# Designing a minibinder for a Hymenobacter DUF2383 protein

The target is a DUF2383 domain-containing protein from Hymenobacter.

Target sequence: MASTLTDSTARALTDLLNLNRTSTKGYQEAAEEVKSVDLKSQLSQYSQQRAGFAADLERYAQQYGIDASNSNTVESVATDAAAAVHRGWINIKSAITGQDDSAVLEAAETGEATALKGYETALAAQDLPADVKSVLQQQHGKVLEAKNWLTAHKVN

Starting binder: MSEETREKLLKRLRVVMGMYANALLEEVEEIAEGDLSDEEKRERMLKVAESTFREMRERAEEIIEEL

Co-folded model of the target and the binder:
């Protein structure tokens, strides 16, 4: 339509939007499953953080005329990175049901490992507008912080 | 390697394997229910399987490297 973005930028926004919607659900499910009140609180905060990341990306997509209001299904995804992120998160509930807190944190860390790869792929895209690149770099840093937190807290 | 370290490693790997096994089954089911021809479904399912096992291997390697 009236988009001025390159195809690679549009793909990066769509991929990361889907990634963050999936991570929002994944963290919500992890928070529901853990028994520790402190872990439940932190995982819920990460879920809200990812919903915020998705909202930020949706605004950029709308600004550039990209339809990003669709579901977070994988079937419209063309890149290996986006599909990998979906795999790392979408089935977290069935993997962690009935497991202890350390297993829940391991599953979340696996999801964050794939999310980091998704951001690295998106940031390698050619001709990202400076404002988009800056937001993606900020979000990438927060995903890395969350992964490090998960690594530190799954000790037991 | 201590028994505790071995048990923690195997527990972590079981979680990872479960996640990727579930992902493969769900994606294969989604492809099977879709509108593609049988030949296209098979090709898509083979590609999904290749990607899923590669990603599982990579995550398992990362976990083992943390030892």
């Amino acid at each position: 339509m009236a988009s001025t973005l390159t195809d690679s930028t549009a793909r990066a926004l769509t991929d990361l939007l889907n990634l963050n919607r999936t991570s929002t659900k994944g963290y919500q499910e992890a928070a529901e499953e853990v028994k520790s009140v402190d872990l439940k609180s932190q995982l819920s905060q990460y879920s809200q953080q990812r919903a915020g990341f998705a909202a930020d990306l949706e605004r950029y997509a709308q600004q550039y005329g990209i339809d990003a209001s669709n579901s977070n299904t994988v079937e419209s995804v063309a890149t290996d990175a986006a599909a990998a992120v979906h795999r790392g998160w979408i089935n977290i509930k069935s993997a962690i049901t009935g497991q202890d807190d350390s297993a829940v944190l391991e599953a979340a860390e696996t999801g964050e490992a794939t999310a980091l790869k998704g951001y690295e792929t998106a940031l390698a895209a050619q001709d990202l507008p400076a404002d988009v690149k800056s937001v993606l770099q900020q979000q990438h840093g927060k995903v890395l912080e969350a992964k490090n937190w998960l690594t530190a807290h799954k000790v037991n | 390697m201590s028994e505790e370290t071995r048990e923690k490693l195997l527990k972590r790997l079981r979680v990872v394997m479960g996640m990727y096994a579930n992902a493969l089954l769900e994606e294969v089911e989604e492809i099977a229910e879709g509108d593609l021809s049988d030949e296209e479904k098979r090709e898509r399912m083979l590609k999904v399987a290749e990607s899923t096992f590669r990603e599982m291997r990579e995550r398992a390697e990362e976990i083992i490297e943390e030892l």

Nothing here comes from an experiment: every structure and outcome is a computed prediction.

## Candidate 1: methionine 19 to phenylalanine, glutamate 26 to methionine, glutamate 66 to glutamine

On the binder's first helix, Met19 rests against target Ala95, Ala107 and Thr110, and Glu26 grazes target Asn91. On its second, Glu66 lies near the like-charged target Glu109. Is this candidate worse at binding than the starting design?

Prediction: Yes, worse. It finds no reliable placement, so contacts cannot show which mutation is responsible.

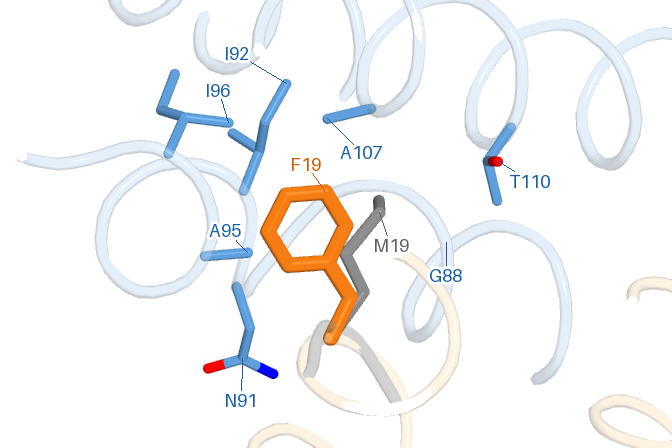
Methionine 19 to phenylalanine, overlaid on the earlier pose, with the old side chain gray, the new one orange and target residues including Ala95, Ala107 and Thr110 blue. Throughout, dashed lines are the polar contacts of just the one model drawn; the text goes by what most predictions agree on, which may be fewer bonds.

## Candidate 2: lysine 8 to leucine, methionine 19 to asparagine, glutamate 27 to glutamine

Flanking Met19 on the first helix, Lys8 brushes target Val155 and Asn156, and Glu27 forms a salt bridge with target Arg87. Do these mutations favour or disfavour complex formation?

Prediction: They disfavour it, and the binding mode is uncertain. Polar asparagine may suit methionine's largely nonpolar surroundings poorly, and glutamine cannot keep the salt bridge.

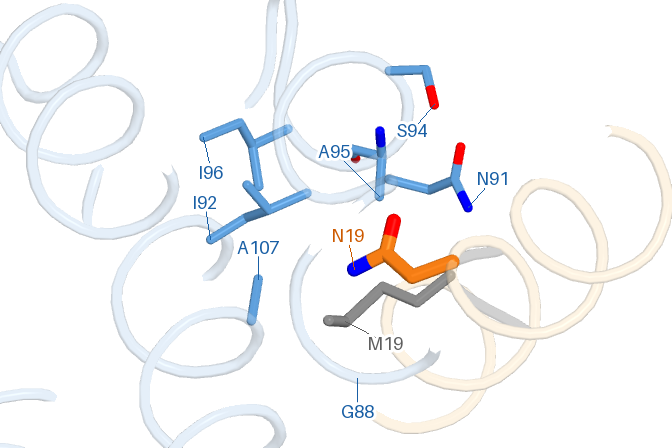
Methionine 19 to asparagine, overlaid on the earlier pose near target Ile92, Ala95 and Ala107.

## Candidate 3: arginine 12 to methionine, valine 15 to arginine, glutamate 58 to glutamine

Binder Arg12 and Glu58 pair with target Glu106 and Lys117 respectively, while binder Val15 nestles against target Ala103, Glu106 and Ala107. True or false: this candidate would outperform the starting design.

Prediction: False, it would underperform. No dependable pose emerges. Arginine may be too bulky for valine's place, and both charge pairs are removed.

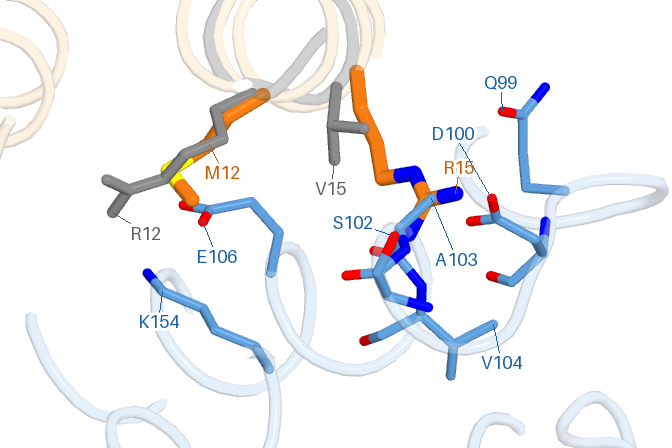
Valine 15 to arginine and arginine 12 to methionine, overlaid on the earlier pose near target Ala103 and Glu106.

## Candidate 4: methionine 19 to tyrosine

Only the methionine facing target Ala95, Ala107 and Thr110 changes. Is this candidate worse at binding than the starting design?

Prediction: No, they're comparable, and the mutation is not kept. Tyr19 meets target Gly88, Ala107, Thr110 and Gly111 and hydrogen-bonds to the target backbone at Trp89. A ring apparently fits, though the new contacts bring no clear gain.

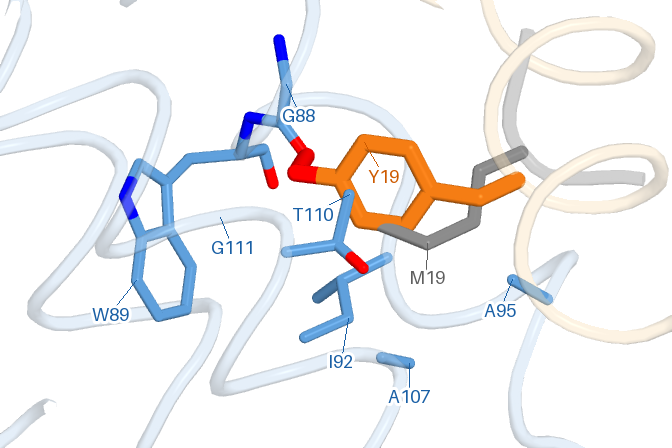
Methionine 19 to tyrosine, with target Gly88, Trp89 and Thr110.

## Candidate 5: valine 15 to asparagine, glutamate 26 to proline, arginine 59 to lysine

Val15 covers target Ala103 and Ala107, and Glu26 skims target Asn91. Arg59, on the binder's second helix, bridges target Glu106 and Glu109 and hydrogen-bonds to Thr110. Is complex formation favoured or disfavoured?

Prediction: Strongly disfavoured, with no convincing pose. Proline may distort the helix, asparagine adds polarity to a nonpolar contact, and lysine may not reproduce arginine's bonding.

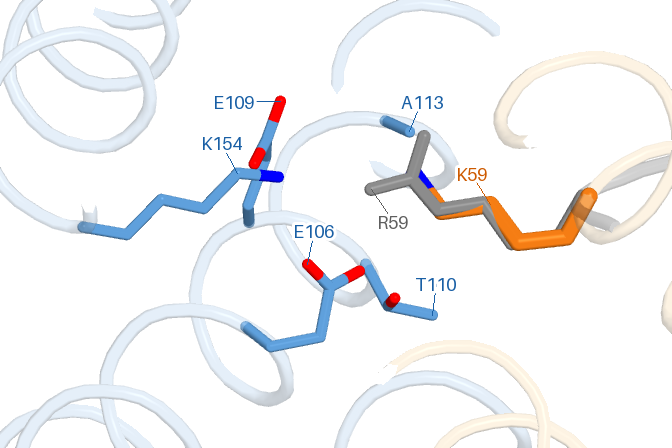
Arginine 59 to lysine, overlaid on the earlier pose near target Glu106, Glu109 and Thr110.

## Candidate 6: glutamate 26 to arginine, glutamate 27 to aspartate, glutamate 58 to leucine

Binder Glu26 hardly reaches target Asn91, whereas Glu27 and Glu58 pair with target Arg87 and Lys117. True or false: this candidate would bind better than the starting design.

Prediction: False, the two would tie, so the starting design stays. Arg26 leans on target Asn91, and Asp27 keeps its salt bridge while reaching target Val74. That packing may offset the salt bridges lost at binder positions 55 and 58.

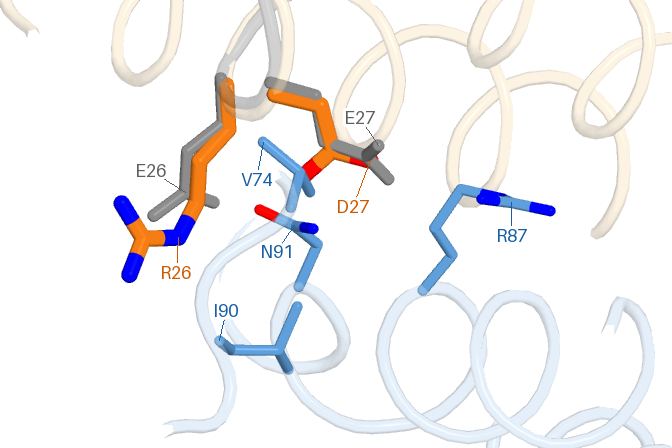
Glutamate 27 to aspartate and glutamate 26 to arginine, with target Val74, Arg87 and Asn91.

## Candidate 7: methionine 19 to phenylalanine, alanine 23 to methionine, glutamate 30 to methionine

Further along the helix from Met19, Ala23 touches target Arg87 and Glu30 grazes target Thr73. Is this candidate worse at binding than the starting design?

Prediction: No, it's better, and becomes the current lead. The binder shifts, setting Phe19 against target Thr110 and Gly111, Met23 against target Arg87 and Thr114, and Met30 against target Val74. Broader hydrophobic packing probably helps. Phe19 also appears in candidate 1, so the credit belongs to the combination.

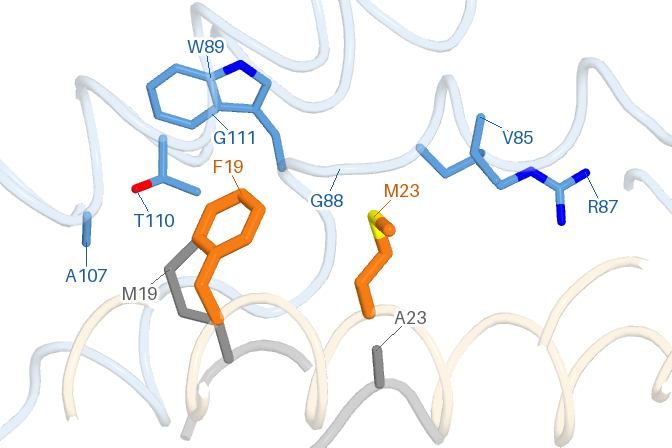
Methionine 19 to phenylalanine and alanine 23 to methionine, with target Arg87, Thr110 and Gly111.

## Candidate 8: arginine 12 to tyrosine

Arg12, early in the first helix, pairs with target Glu106 but sits near the positive target Lys154. Is complex formation favoured or disfavoured by tyrosine?

Prediction: Favoured, making this the current lead. In a shifted pose, Tyr12 lies against target Ser102, Glu106 and Lys154 and hydrogen-bonds to that lysine's backbone. Ring packing and relief from repulsion seem to outweigh the lost salt bridge.

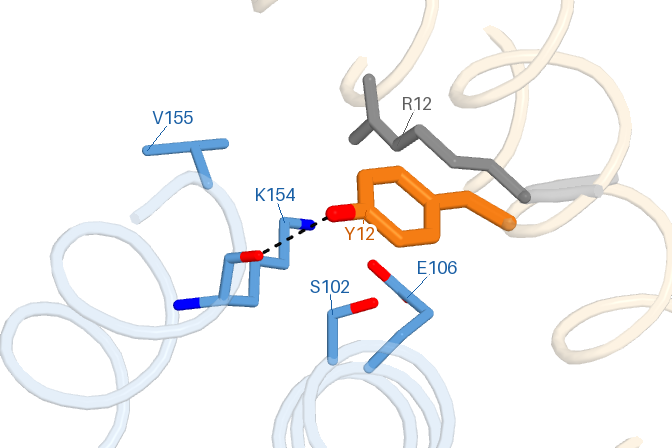
Arginine 12 to tyrosine, with target Ser102, Glu106 and Lys154.

## Candidate 9: glutamate 66 to glutamine

Binder Glu66 now pairs with target Lys154 while remaining near target Glu109. True or false: glutamine here would outperform the current lead.

Prediction: False, they would tie, and the lead stands. Gln66 hydrogen-bonds to both residues and touches target Thr151. Removing a repulsion and an attraction together may cancel out.

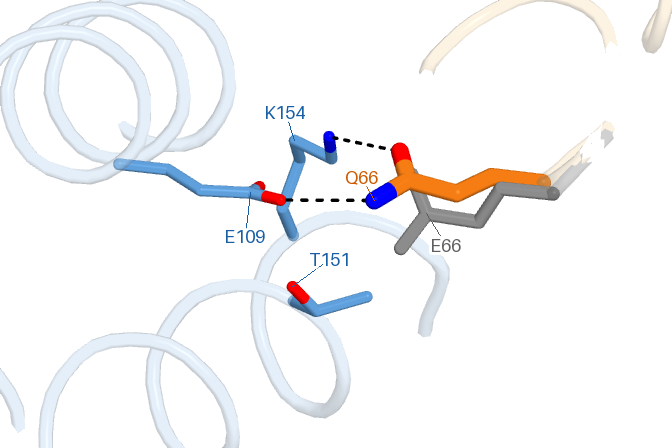
Glutamate 66 to glutamine, with target Glu109, Thr151 and Lys154.

## Candidate 10: glutamate 26 to alanine, arginine 59 to serine, glutamate 62 to arginine

Binder Glu26 hydrogen-bonds to target Asn91, Arg59 holds target Glu106 and Glu109, and Glu62 pairs with target Lys147. Is this candidate worse at binding than the current lead?

Prediction: Yes, far worse, with no reliable placement. Serine probably cannot span the target's glutamates, and Arg62 may repel target Lys147.

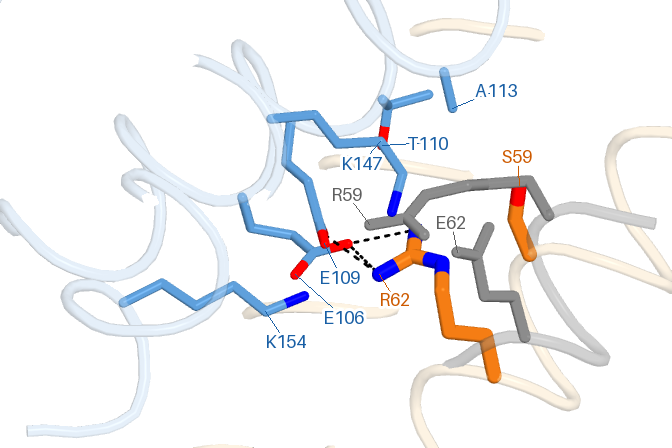
Arginine 59 to serine and glutamate 62 to arginine, with target Glu106, Glu109 and Lys147.

## Candidate 11: tyrosine 12 to proline, glutamate 27 to leucine, glutamate 66 to isoleucine

Binder Tyr12 and Glu66 both engage target Lys154, while Glu27 bonds to the target's Arg87 and Ala78 backbone. Is complex formation favoured or disfavoured?

Prediction: Heavily disfavoured, and the pose is unresolved. None of the replacements can make those polar bonds, and proline may also disrupt the first helix.

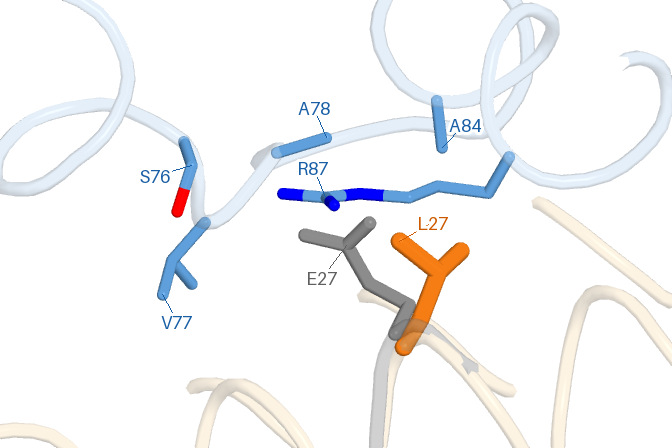
Glutamate 27 to leucine, overlaid on the earlier pose near target Val77, Ala78 and Arg87.

## Candidate 12: lysine 8 to isoleucine, isoleucine 31 to arginine, arginine 59 to aspartate

Binder Lys8 bonds to the backbone of target Val155, Ile31 touches target Val77, and Arg59 spans the target's glutamate pair. True or false: this candidate would outperform the current lead.

Prediction: False, it would fall far short. No trustworthy pose is found. Placing a negative aspartate beside target Glu106 and Glu109 is a likely contributor.

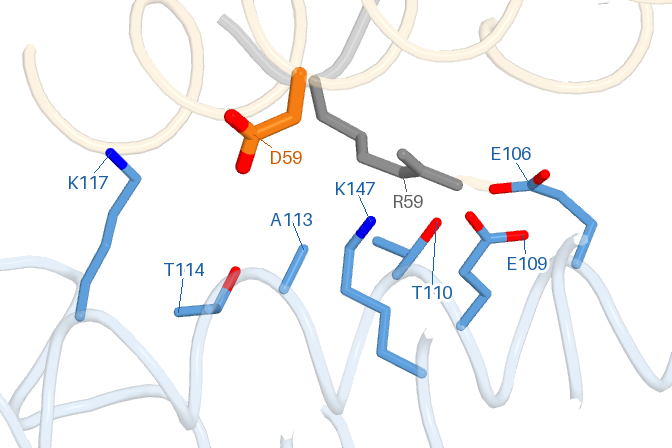
Arginine 59 to aspartate, overlaid on the earlier pose near target Glu106, Glu109 and Thr110.

## Candidate 13: lysine 11 to arginine, methionine 23 to isoleucine, threonine 52 to glutamate

Binder Lys11 bonds to target Asp100 and Ser102. Met23 now stretches across target Ala81, Ala84, Val85 and Gly88, and second-helix Thr52 brushes target Ala81. Is this candidate worse at binding than the current lead?

Prediction: Yes, much worse. Arg11 keeps the salt bridge, but Ile23 reaches only target Gly88, Glu52 has no lasting partner, and binder Glu27 loses its bridge to target Arg87. Branched isoleucine may lack the necessary reach.

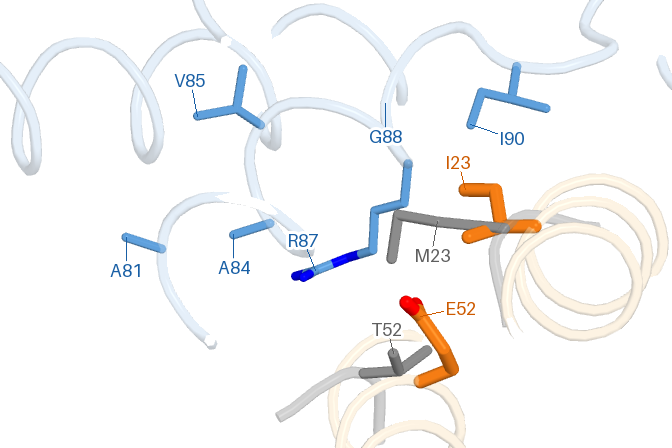
Methionine 23 to isoleucine and threonine 52 to glutamate, with target Ala81, Ala84 and Gly88.

## Candidate 14: lysine 11 to methionine, tyrosine 12 to leucine, glutamate 27 to glutamine

These first-helix residues bond to target Asp100, Lys154 and Arg87, respectively. Is complex formation favoured or disfavoured by replacing them?

Prediction: Strongly disfavoured. Met11, Leu12 and Gln27 merely rest on target Ala103, Glu106 and Ala84. Binder Glu26 takes over the bridge to target Arg87, but apparently cannot make up for the lost polar bonds and ring packing.

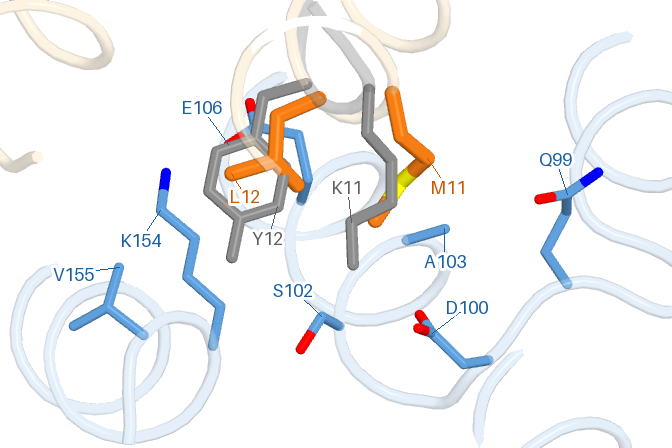
Tyrosine 12 to leucine and lysine 11 to methionine, with target Asp100, Ala103 and Glu106.

## Candidate 15: methionine 23 to valine, glutamate 58 to serine, isoleucine 63 to aspartate

Met23 covers the patch around target Ala84. On the second helix, Glu58 pairs with target Lys117 and Ile63 touches target Glu106. True or false: this candidate would bind better than the current lead.

Prediction: False, it would underperform badly, with no settled pose. Valine may leave a gap, while Asp63 probably repels target Glu106.

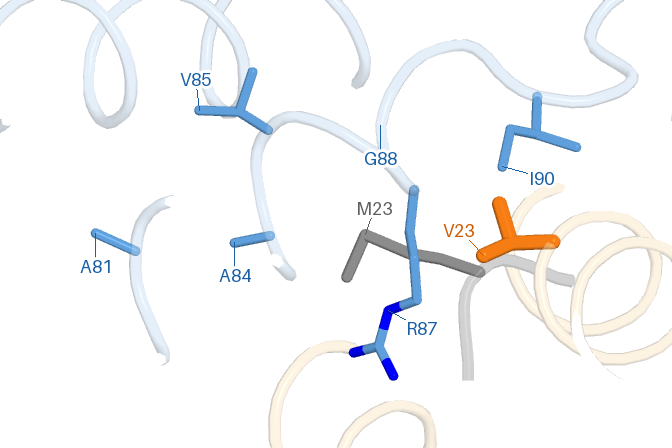
Methionine 23 to valine, with target Ala81, Ala84, Val85 and Gly88.

## Candidate 16: valine 48 to alanine, arginine 59 to glutamine, glutamate 62 to threonine

On the second helix, Val48 skims target Ala78 and Thr79, while Arg59 and Glu62 bridge to the target's Glu106, Glu109 and Lys147 cluster. Is this candidate worse at binding than the current lead?

Prediction: Yes, far worse. The binder shifts, Gln59 touches only target Thr110, and Ala48 and Thr62 make no persistent contact. The missing salt bridges are the likeliest cause.

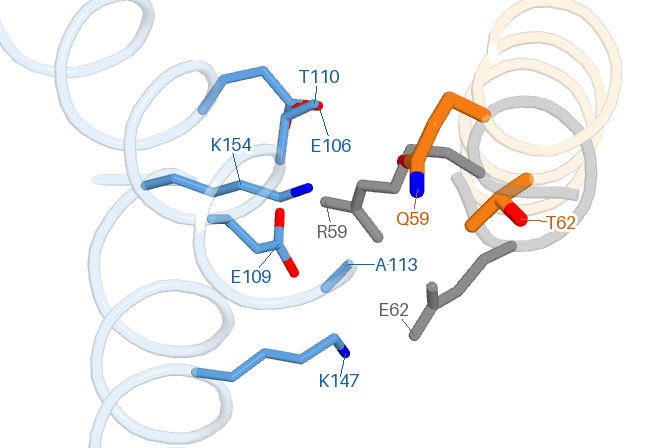
Arginine 59 to glutamine and glutamate 62 to threonine, with target Glu109, Thr110 and Lys147.

## Candidate 17: asparagine 22 to tyrosine, glutamate 58 to isoleucine, leucine 67 to alanine

First-helix Asn22 hydrogen-bonds to the target's Ser94 and Asn91 backbone, Glu58 pairs with target Lys117, and terminal Leu67 grazes target Val155. Is complex formation favoured or disfavoured?

Prediction: Disfavoured. The pose moves, and Tyr22 covers target Asn91, Ser94 and Ala95 without those hydrogen bonds. Ile58 scarcely reaches the lysine, and Ala67 has no steady partner. Packing seems a poor substitute for these polar bonds.

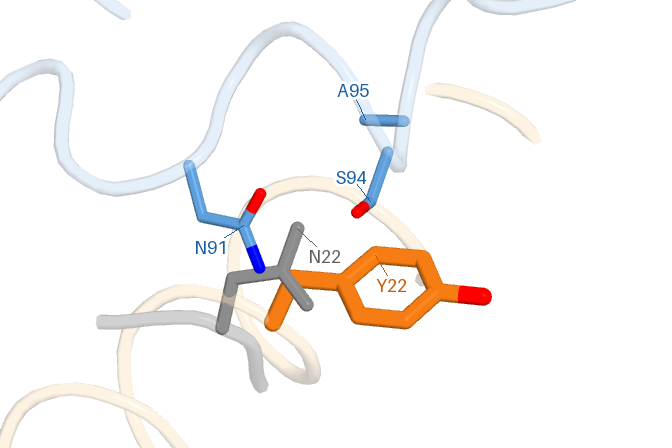
Asparagine 22 to tyrosine, with target Asn91, Ser94 and Ala95.

## Candidate 18: glycine 18 to lysine, methionine 45 to isoleucine, glutamate 66 to glutamine

Neither Gly18 on the first helix nor Met45 on the second consistently touches the target, while Glu66 sits by target Glu109 and Lys154. True or false: this candidate would outperform the current lead.

Prediction: True, and all three mutations are carried forward. Lys18 reaches target Ala95, Phe19 gains target Ile92, Gln66 repeats its earlier hydrogen bonds, and Ile45 stays off the interface. Since Gln66 alone ties, the gain probably involves the other mutations, perhaps because replacing glycine steadies the helix.

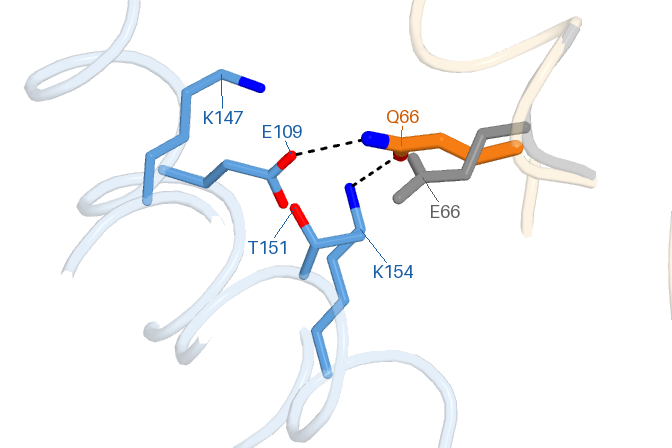
Glutamate 66 to glutamine, with target Glu109, Lys147, Thr151 and Lys154.

## Candidate 19: arginine 59 to threonine

Binder Arg59 bonds to target Glu106, Glu109 and Thr110, but also lies near the target's positive Lys147 and Lys154. Is the threonine candidate worse at binding than the current lead?

Prediction: Yes, far worse, with no credible pose. This lone mutation isolates the arginine's importance, suggesting that its bonds outweigh any repulsion.

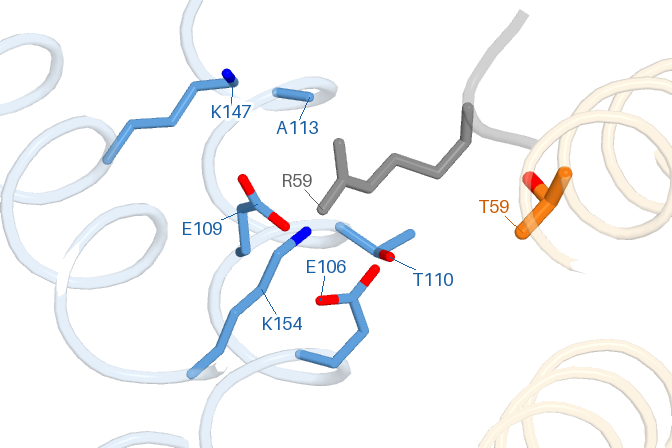
Arginine 59 to threonine, with target Glu106, Glu109 and Thr110.

## What this target wants from a binder

Candidate 18 is the best overall, with a confidently modelled interface and far better predicted binding than the start. It carries Tyr12, Lys18, Phe19, Met23, Met30, Ile45 and Gln66.

Final binder: MSEETREKLLKYLRVVMKFYANMLLEEVEMIAEGDLSDEEKRERILKVAESTFREMRERAEEIIEQL

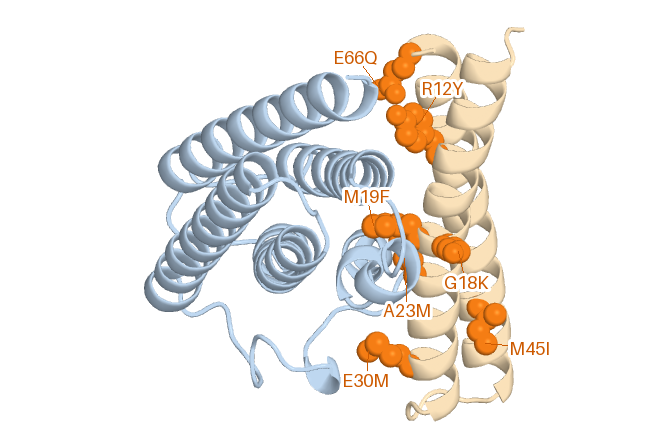
The final complex, with the target pale blue, the binder pale orange and side chains that differ from the start as orange spheres.

The predictions most clearly favour two binder residues, each tested alone: arginine at 59, spanning target Glu106 and Glu109, and tyrosine at 12, against target Lys154. As a group, they also favour large hydrophobic side chains along the first helix: a ring at 19 over target Gly88 and Gly111, and methionines at 23 and 30. Lys18, Ile45 and Gln66 likewise help as a set.

Less directly, they favour keeping compact Val15 and the binder's polar matches: Lys11 with target Asp100, Asn22 with target Asn91 and Ser94, an acid at 27 with target Arg87, and Glu62 with target Lys147. The salt bridge at binder position 58 looks more negotiable.

They disfavour combinations that put proline in the first helix, shorten Met23 to a branched residue, place acids beside the target's glutamates, or trade several polar bonds for packing alone.